# Substitutions in an antibody Fv modelled against a Trm112 family protein

The target was a Trm112 family protein from a Gammaproteobacteria bacterium (its residues carry no prefix): MDKKLLSILCCPVTHKGLSLARSSVLSSVNTAIEAGELLNRDGAVVTEKLKEALVTDDGKTLYPINDGIPVLLEGEACALDQLR

The starting Fv had a heavy (H:) and a light (L:) chain, each numbered sequentially: VH: QVQLVQSGAEVKKPGSSVKVSCKASGGSSGMFVVGWVRQAPGQGLEWVGSVIPVYGTPNYARKFQGRVTITADKSSNIAYMELTSLRFEDTAVYYCARGLANMRYYRGGGFNHLFYVWGQGTTVTVSS VL: QSALTQPPSASGSPGQSVTISCTGTYNNVGRYNAVSWYQQHAGKVPKLMIFEASERLSGVPDRFSGSKSGNTASLTVSGLQAEDEADYYCSSGDTSLREQVFGGGTKLTVL

This is the structural model for those sequences.
């Protein structure tokens, strides 16, 4: 999927804008995934490291991108306040 | 990269039905649109309908309402379009396409689907 | 009858500019910038070129530009090349009907 198309997507719950996660955010998220410490909003432990992800404009919520496809499902979202 | 492969050509009689399949290679999880667009010989593109597989509720062009069913099997990455009560004018190439729902205008009730990957098309010929 | 009206044909010589119009209603073109353009070479599948009236996908040459005013969207192809010979379709969502609609298509010939 062409990354320019991300501009027409938003958070499905809050309608906040989305942008690609910066490398520092991905590194922090993947460290938590490797430690088995990152939960999605369904309460499942995230087990697969992320090559790409989307972050809401407020910096609070991450949505994974799997094989170039945004996963814009609330239950698969991760609250970024877990990374303290 | 996603690729879409459709079922083979069909020759049908008037009054019968056709069910075209569309299989996506690659990742299946996430929010995307599967659209069906047809093109009669020498004619333009015509939207038949779309579905967002994770939500399951399709939208159909009014012209096809009551004759078309669009479904998606989340577990197999296969989508289907079934068209019933076939007429001679249903002779066309039927494309499946993968796209996105344009969410920019949801607060205003906006509706817009974009199709960035297309299947090879399935020729359906209706003849007696 | 197509929901969006395009000229059935357009032509230009190499290096010239051609503009293809796409006219609809407030509910399908005028209200939002949600107009897209597809290119289809003879015997090929359609390709998304422009979305949101004016945004080019990656890899689309910048000689393709889109714009919109009122209920009319336009695709301009500048510096026309032989490879631009194709059919061009506008598309948009109709908010009232909750349908995606296409224009009738414009066959662009490079002379």
């Amino acid at each position: 999927m062409d990354k320019k198309l991300l501009s027409i997507l938003c958070c499905p719950v809050t309608h906040k804008g989305l942008s690609l996660a910066r490398s520092s955010v991905l590194s922090s998220v993947n460290t938590a995934i490797e430690a088995g410490e990152l939960l999605n909003r369904d309460g499942a432990v995230v087990t697969e490291k992320l090559k790409e992800a989307l972050v809401t404009d407020d910096g609070k919520t991450l949505y994974p991108i799997n094989d170039g496809i945004p996963v814009l499902l609330e239950g698969e979202a991760c609250a970024l306040d877990q990374l303290r | 990269q996603v690729q879409l492969v459709q079922s083979g050509a069909e020759v049908k009689k008037p009054g019968s039905s056709v069910k075209v399949s569309c299989k996506a290679s690659g990742g299946s999880s996430g929010m995307f649109v599967v659209g069906w667009v047809r093109q009669a010989p020498g004619q333009g593109l015509e939207w038949v309908g779309s579905v967002i597989p994770v939500y399951g509720t399709p939208n159909y062009a009014r012209k096809f309402q009551g004759r078309v069913t669009i479904t998606a099997d989340k577990s197999s990455n296969i989508a289907y379009m079934e068209l019933t009560s076939l007429r001679f004018e249903d002779t066309a190439v039927y494309y499946c396409a993968r796209g996105l729902a344009n969410m920019r205008y949801y607060r205003g009730g906006g509706f817009n689907h974009l199709f960035y990957v297309w299947g090879q098309g399935t020729t359906v010929t209706v003849s007696s | 009858q197509s929901a969006l009206t395009q000229p059935p044909s357009a032509s230009g010589s190499p290096g010239q500019s051609v503009t293809i119009s796409c006219t609809g209603t407030y509910n399908n073109v005028g209200r939002y910038n949600a107009v897209s353009w597809y290119q289809q070479h003879a015997g090929k599948v359609p390709k998304l070129m422009i979305f949101e009236a004016s945004e080019r996908l990656s890899g689309v040459p910048d000689r393709f530009s889109g714009s919109k005013s009122g209920n009319t969207a336009s695709l301009t192809v500048s510096g026309l090349q032989a490879e631009d010979e194709a059919d061009y379709y506008c598309s948009s969502g109709d908010t009232s009907l909750r349908e995606q609609v296409f224009g009738g298509g414009t066959k662009l010939t490079v002379l």

Nothing was measured in the laboratory; all structures and effects were computed predictions.

Candidate 1. H:Y116G and L:L57E were applied to the starting design, which served as the template. H:Y116 in CDR-H3 had packed against target M1 and L5, and L:L57 in CDR-L2 against D2. The predicted interaction suffered greatly, and no reliable complex emerged. Glycine may have uncovered a nonpolar patch, while glutamate would have brought negative charge near D2.

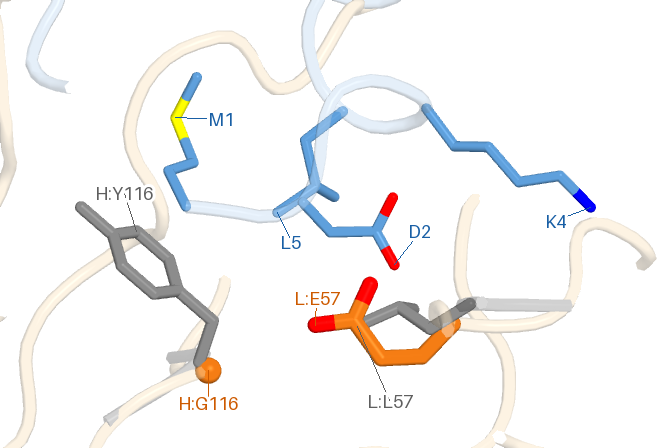
H:Y116G and L:L57E, overlaid on the template pose near target M1, D2, K4 and L5, with old side chains gray, new ones orange and target residues blue. Throughout, dashed lines are the polar contacts of just the one model drawn; only those that persist from model to model count as bonds in the text.

Candidate 2. The changes were H:R98S, H:L100V and L:F51K. In CDR-H3, H:R98 had grazed target I69 and H:L100 had rested on M1, L5, I8 and L9; framework residue L:F51 had covered K4, L5 and I8. The computed effect was strongly unfavorable for binding, leaving the placement uncertain. Lysine facing K4 and two nonpolar helix residues was a plausible cause, although no change was isolated.

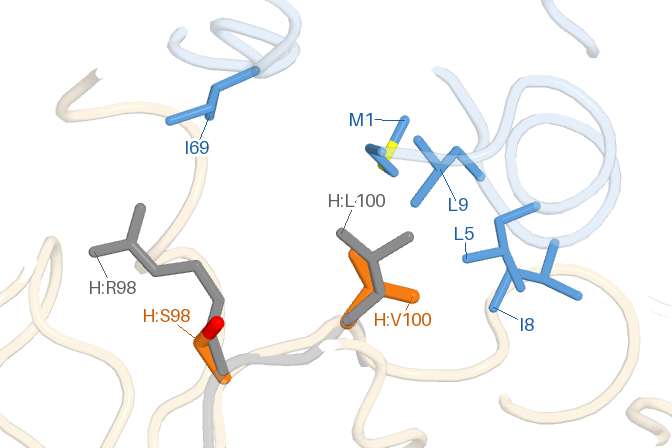
H:L100V and H:R98S, overlaid on the template pose near target M1, L5, I8, L9 and I69.

Candidate 3. This combined H:F32H, H:Y55F and H:R104I. H:F32 (CDR-H1) and H:Y55 (CDR-H2) had only brushed target I69 and L72, respectively. H:R104 (CDR-H3) had hydrogen-bonded to the S7 backbone and, through its own main chain, to that of I8. The mutant was expected to bind far less avidly than the template and could not be positioned reliably. Isoleucine lacks a side-chain donor for S7, which may have contributed.

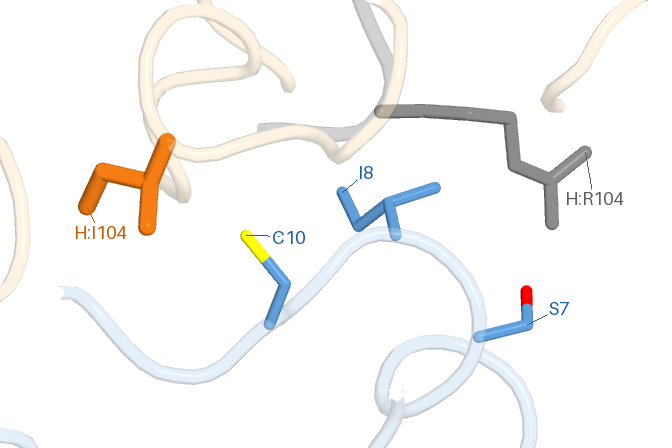
H:R104I, overlaid on the template pose near target S7, I8 and C10.

Candidate 4. H:L114Y was joined by L:R56D and L:L57H. H:L114 in CDR-H3 had packed on target I8; in CDR-L2, the L:R56 backbone had hydrogen-bonded to K4 and L:L57 had contacted D2. The model estimated that binding was sharply diminished and gave no dependable geometry. Tyrosine might have crowded I8, or aspartate might have been disfavored near D2.

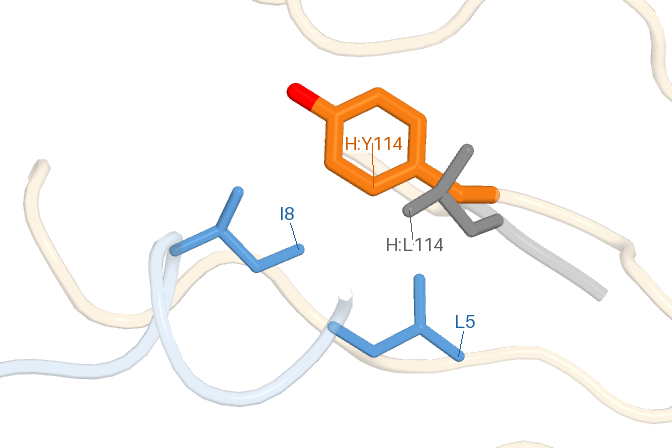
H:L114Y beside target L5 and I8.

Candidate 5. H:M31I and H:L100Y were introduced. H:M31 in CDR-H1 had formed a main-chain hydrogen bond with target P70 and lain against L72, while H:L100 had contacted M1, L5, I8 and L9. The predicted effect was weaker binding, with the docking unresolved. Tyrosine may have been too large for the leucine's site, and β-branched isoleucine could have disturbed the backbone pairing.

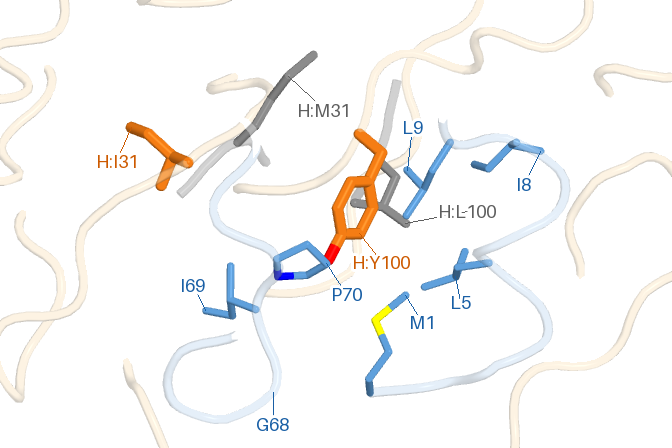
H:L100Y and H:M31I among target M1, L5, I8, L9, I69 and P70.

Candidate 6. The changes were H:S29D, H:Y55E and L:F51L. H:S29 in CDR-H1 had skirted target N66, I69, V71 and E76, H:Y55 had skirted L72, and L:F51 had packed on K4, L5 and I8. Engagement was predicted to be impaired, and no trustworthy arrangement was found. Aspartate near E76 could have been repelled, and leucine may have covered the helix less fully than phenylalanine.

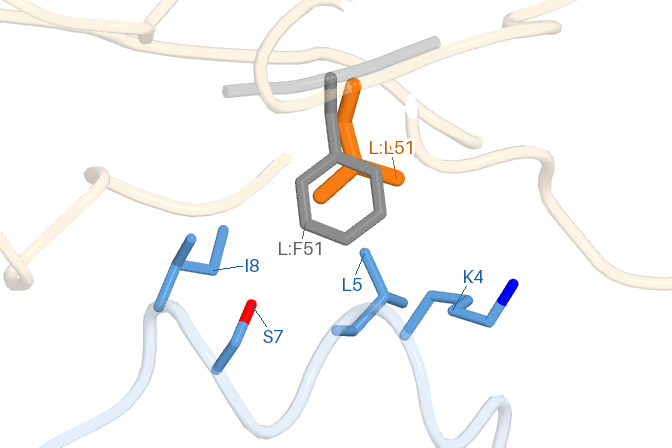
L:F51L beside target K4, L5, S7 and I8.

Candidate 7. H:R104L was paired with L:F51Q. The arginine had bonded to the backbone of target S7 and I8, and the phenylalanine had lain across K4, L5 and I8. The modelled interaction suffered severely, and the Fv's position was left in doubt. The pair probably removed both a hydrogen-bond donor and nonpolar cover from the same helix.

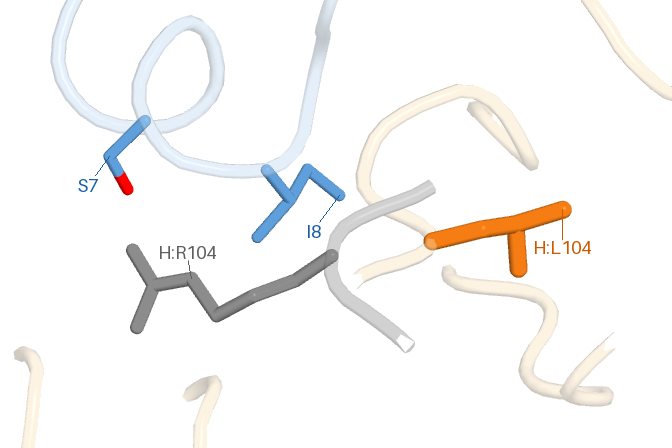
H:R104L, overlaid on the template pose near target S7 and I8.

Candidate 8. This carried H:R98M, H:R104M and L:S58Y. H:R98 had lightly contacted target I69, H:R104 had bonded to S7 and I8, and L:S58 in CDR-L2 had hydrogen-bonded to D2 through backbone and side chain. The predicted effect was highly unfavorable for binding, with no credible complex. Methionine approaches arginine's length but lacks its donors, and tyrosine probably could not reproduce serine's short reach to D2.

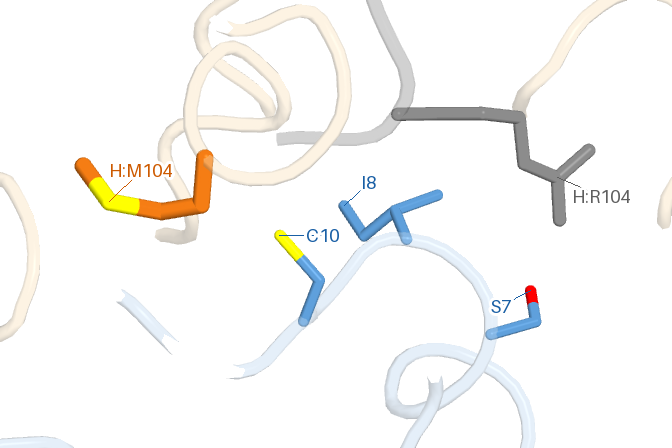
H:R104M, overlaid on the template pose near target S7, I8 and C10.

Candidate 9. H:A101S, H:R107G and H:Y116F all fell in CDR-H3. H:A101 had grazed target I8 and L9, H:R107 had packed on H15, and H:Y116 on M1 and L5. This mutant was expected to bind less avidly than the template. H:S101 grazed only I8, H:G107 left the target, and H:F116 kept L5 but lost M1. H:L100 exchanged M1, L5 and L9 for P70, H:F32 gained I69, and L:R56 came close to the like-charged K4. A looser hold on the target's N-terminus was a likely explanation.

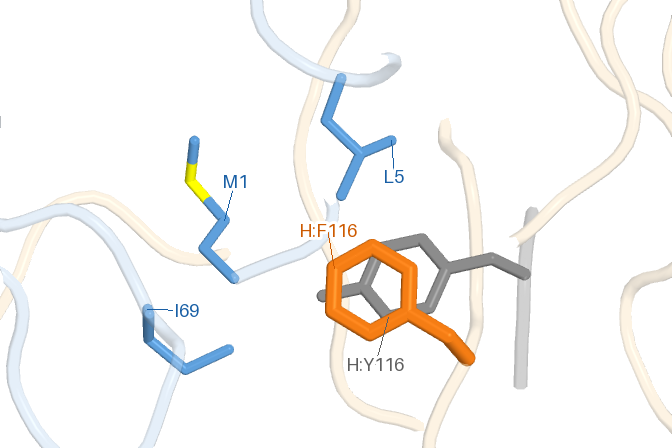
H:Y116F with target M1, L5 and I69.

Candidate 10. H:N102F and H:Y116R replaced CDR-H3 residues that had packed on target I8 and on M1 and L5, respectively. The model estimated that binding was greatly diminished and could not settle on an orientation. Arginine seemed poorly suited to the nonpolar M1/L5 surface, and phenylalanine may have overfilled the space beside I8.

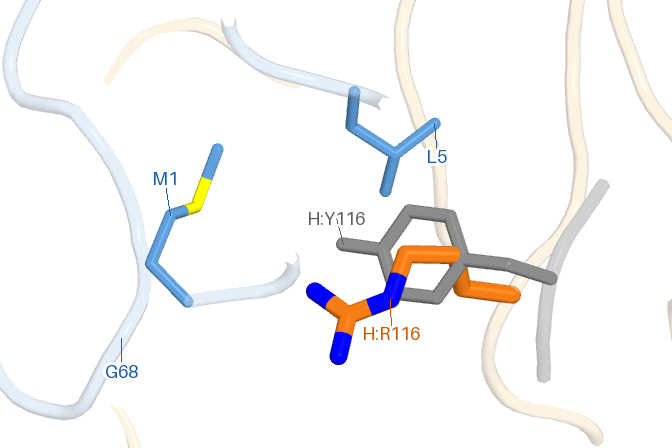
H:Y116R with target M1, L5 and G68.

Candidate 11. H:Y55A and L:S58D altered a marginal contact with target L72 and the hydrogen bonding to D2. The computed result was weaker binding. H:A55 made no persistent contact. L:D58 kept the backbone bond and packed against D2, but lost the side-chain bond and placed two carboxylates together, a plausible source of the penalty. Elsewhere, H:F32 gained I69 and H:L100 lost L9.

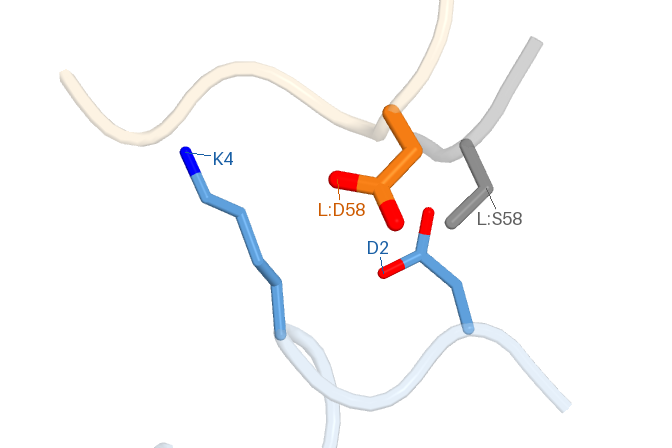
L:S58D beside target D2 and K4.

Candidate 12. The changes were H:S29F, H:R104Q and L:L57H. H:S29 had lain at the edge of target N66, I69, V71 and E76, H:R104 had bonded to S7 and I8, and L:L57 had packed on D2. Engagement was expected to be heavily impaired, and the complex was poorly defined. Glutamine, though a donor, is shorter than arginine and uncharged, so it may have served S7 poorly; the other changes remained possible causes.

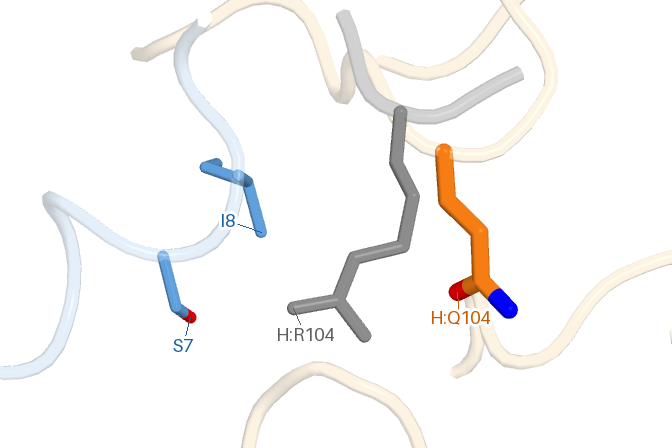
H:R104Q, overlaid on the template pose near target S7 and I8.

Candidate 13. H:L100Y and L:S58P replaced the leucine on target M1, L5, I8 and L9 and the serine bonded to D2. The computed interaction suffered. The pose shifted, with H:Y100 contacting L9 and L72 and bonding to the P70 backbone. L:P58, lacking both amide hydrogen and hydroxyl, merely packed on D2. H:M31 gave up P70 and L72 for I69, and H:V54 lost L73. H:F32 reached L72 and H:Y55 bonded to the P12 backbone, but these gains apparently did not compensate.

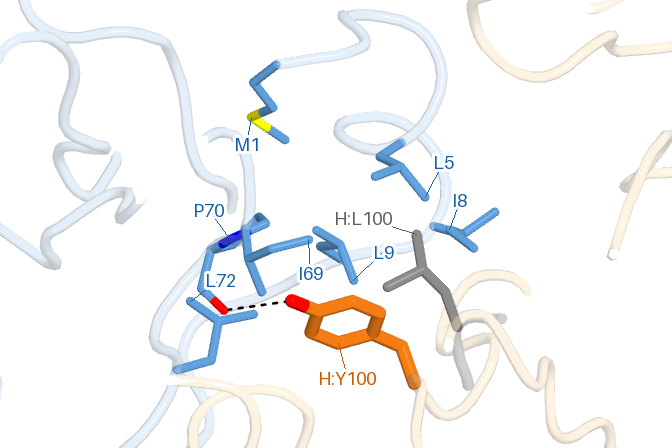
H:L100Y among target M1, L5, I8, L9, P70 and L72.

Candidate 14. This combined H:V54I, H:A101G and H:N102L. H:V54 in CDR-H2 had packed on target L73, H:A101 had brushed I8 and L9, and H:N102 had rested on I8. The modelled effect was very unfavorable for binding, and no convincing placement resulted. The template's contacts offered no clear explanation, although glycine and the loss of asparagine might have altered the shape of CDR-H3.

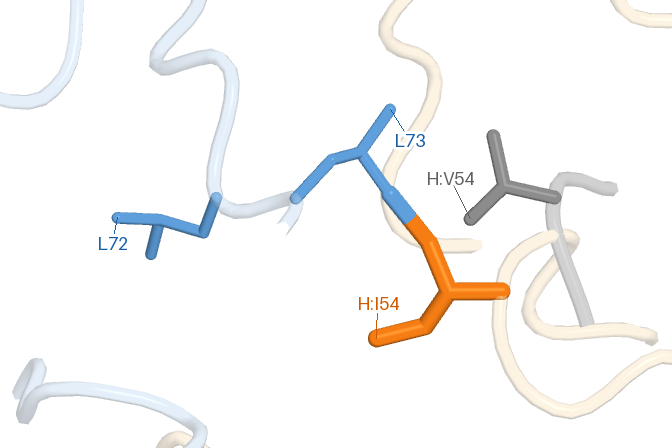
H:V54I beside target L72 and L73.

Candidate 15. H:G30A, H:Y55D and H:R107I were made together. H:G30 in CDR-H1 had skimmed target I69, P70 and V71, H:Y55 had skimmed L72, and H:R107 had packed on H15. The mutant was predicted to bind less avidly than the template. H:I107 retained H15, H:D55 had no lasting contact, and H:A30 skimmed only I69. H:F32 gained P70, but H:M31 lost its bond to that residue, and H:L100 and H:Y116 both lost M1. The added methyl at position 30 may have disrupted the neighboring backbone pairing.

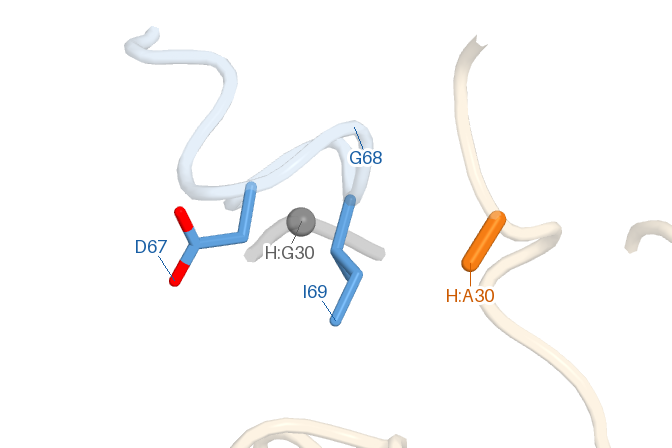
H:G30A near target D67, G68 and I69, with the template overlaid on the new pose.

Candidate 16. The changes were H:S29Y, H:Y55R and H:A101I. All replaced peripheral residues: H:S29 near target N66, I69, V71 and E76, H:Y55 near L72, and H:A101 near I8 and L9. The model estimated that binding was boosted, and this candidate became the template. H:Y29 packed on V71, L73 and E76 and hydrogen-bonded to E76. H:R55 made no stable contact and H:I101 remained marginal, while H:F32 gained I69 and H:L100 lost L9. The tyrosine, offering both a ring and a donor, was the likeliest contributor, though it was not tested alone.

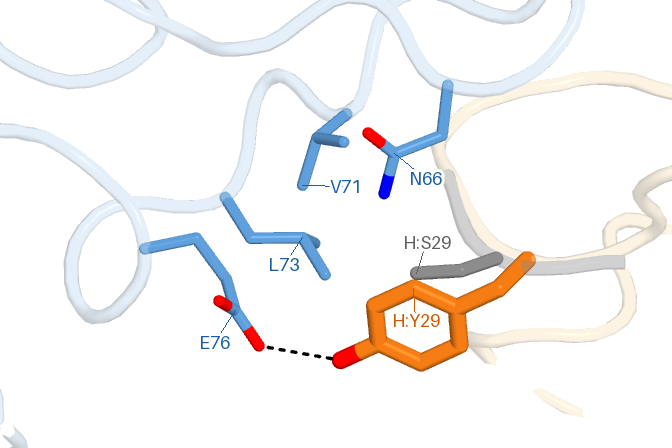
H:S29Y with target N66, V71, L73 and E76.

Candidate 17. H:L100V and H:R107P were added to the new template, in which H:L100 had packed on target M1, L5 and I8, and H:R107 had packed on and hydrogen-bonded to H15. The predicted effect was stronger binding, and both changes were carried forward. H:V100 kept the leucine's contacts and recovered L9, H:P107 packed on H15 without the bond, and H:R104 gained packing on I8. Valine may have fitted more snugly, and proline may have stiffened the loop. The predicted loss in candidate 2 therefore probably reflected its other changes or its different background.

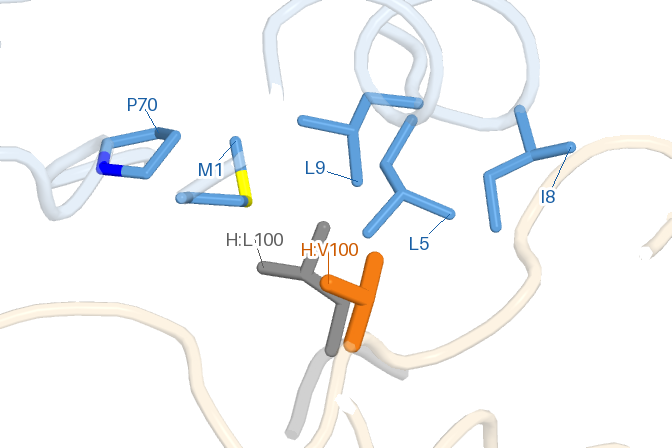
H:L100V among target M1, L5, I8, L9 and P70.

Candidate 18. This introduced H:G27N, H:G108E and H:H113E. H:G27 in CDR-H1 had grazed target D67 and I69, whereas the two CDR-H3 residues had made no consistent contact. Engagement was predicted to be enhanced, and the changes were retained. H:N27 grazed only D67, neither glutamate contacted the target steadily, and H:R104 lost its packing on I8. These contacts did not explain the gain, which might have reflected loop conformation or overall charge.

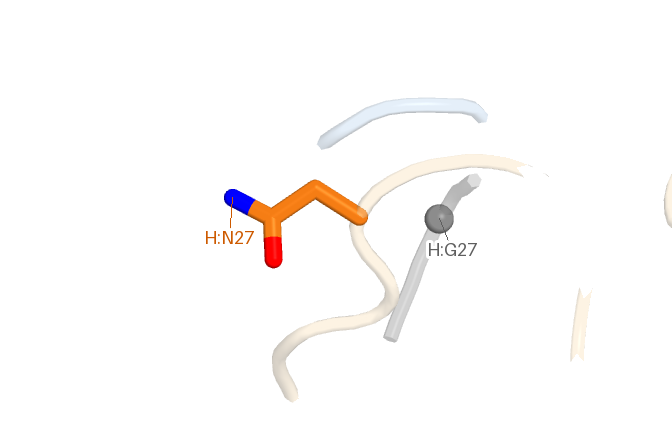
H:G27N, with the template overlaid on the new pose and no target residue near enough to be drawn.

Candidate 18 was the best design overall, with a confidently modelled interface and predicted binding far better than at the start. It carried H:G27N, H:S29Y, H:Y55R, H:L100V, H:A101I, H:R107P, H:G108E and H:H113E, with the light chain unchanged: VH: QVQLVQSGAEVKKPGSSVKVSCKASGNSYGMFVVGWVRQAPGQGLEWVGSVIPVRGTPNYARKFQGRVTITADKSSNIAYMELTSLRFEDTAVYYCARGVINMRYYPEGGFNELFYVWGQGTTVTVSS VL: QSALTQPPSASGSPGQSVTISCTGTYNNVGRYNAVSWYQQHAGKVPKLMIFEASERLSGVPDRFSGSKSGNTASLTVSGLQAEDEADYYCSSGDTSLREQVFGGGTKLTVL

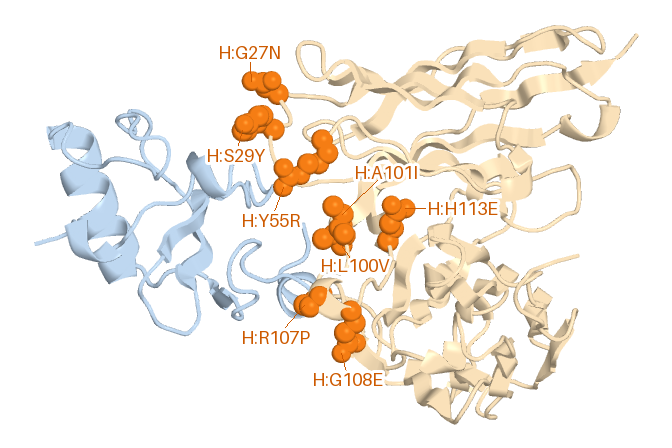
The final complex, with the target pale blue, the Fv pale orange and side chains differing from the start as orange spheres.

Although changes were always tested in groups, the predictions favored a consistent arrangement. The nonpolar surface of target M1, L5, I8 and L9 was best covered by a compact aliphatic residue at H:100, aromatic residues at H:116 and L:51, and leucine at H:114, with H:N102 and L:E52 also against I8. H:M103 and H:R104 paired their backbones with I8, the methionine packing on L9, C10 and P12 and the arginine bonding to S7. Every candidate replacing that arginine had far weaker predicted binding. Target D2 was suited by a small donor, L:S58, beside L:L57, while the L:R56 backbone held K4.

On the target's I69–E76 segment, the predictions favored tyrosine at H:29 against V71, L73 and E76, and backbone pairing of H:M31 with P70 and V71 next to an unaltered H:G30. Nonpolar H:F32, H:M31 and H:V54 covered I69, L72 and L73. Contacts from H:55 and the hydrogen bond to H15 appeared dispensable. The predictions argued against acidic residues facing D2 or E76, charged or polar replacements at L:51, glycine or arginine at H:116, tyrosine at H:100, and bulky or non-donating residues at L:58.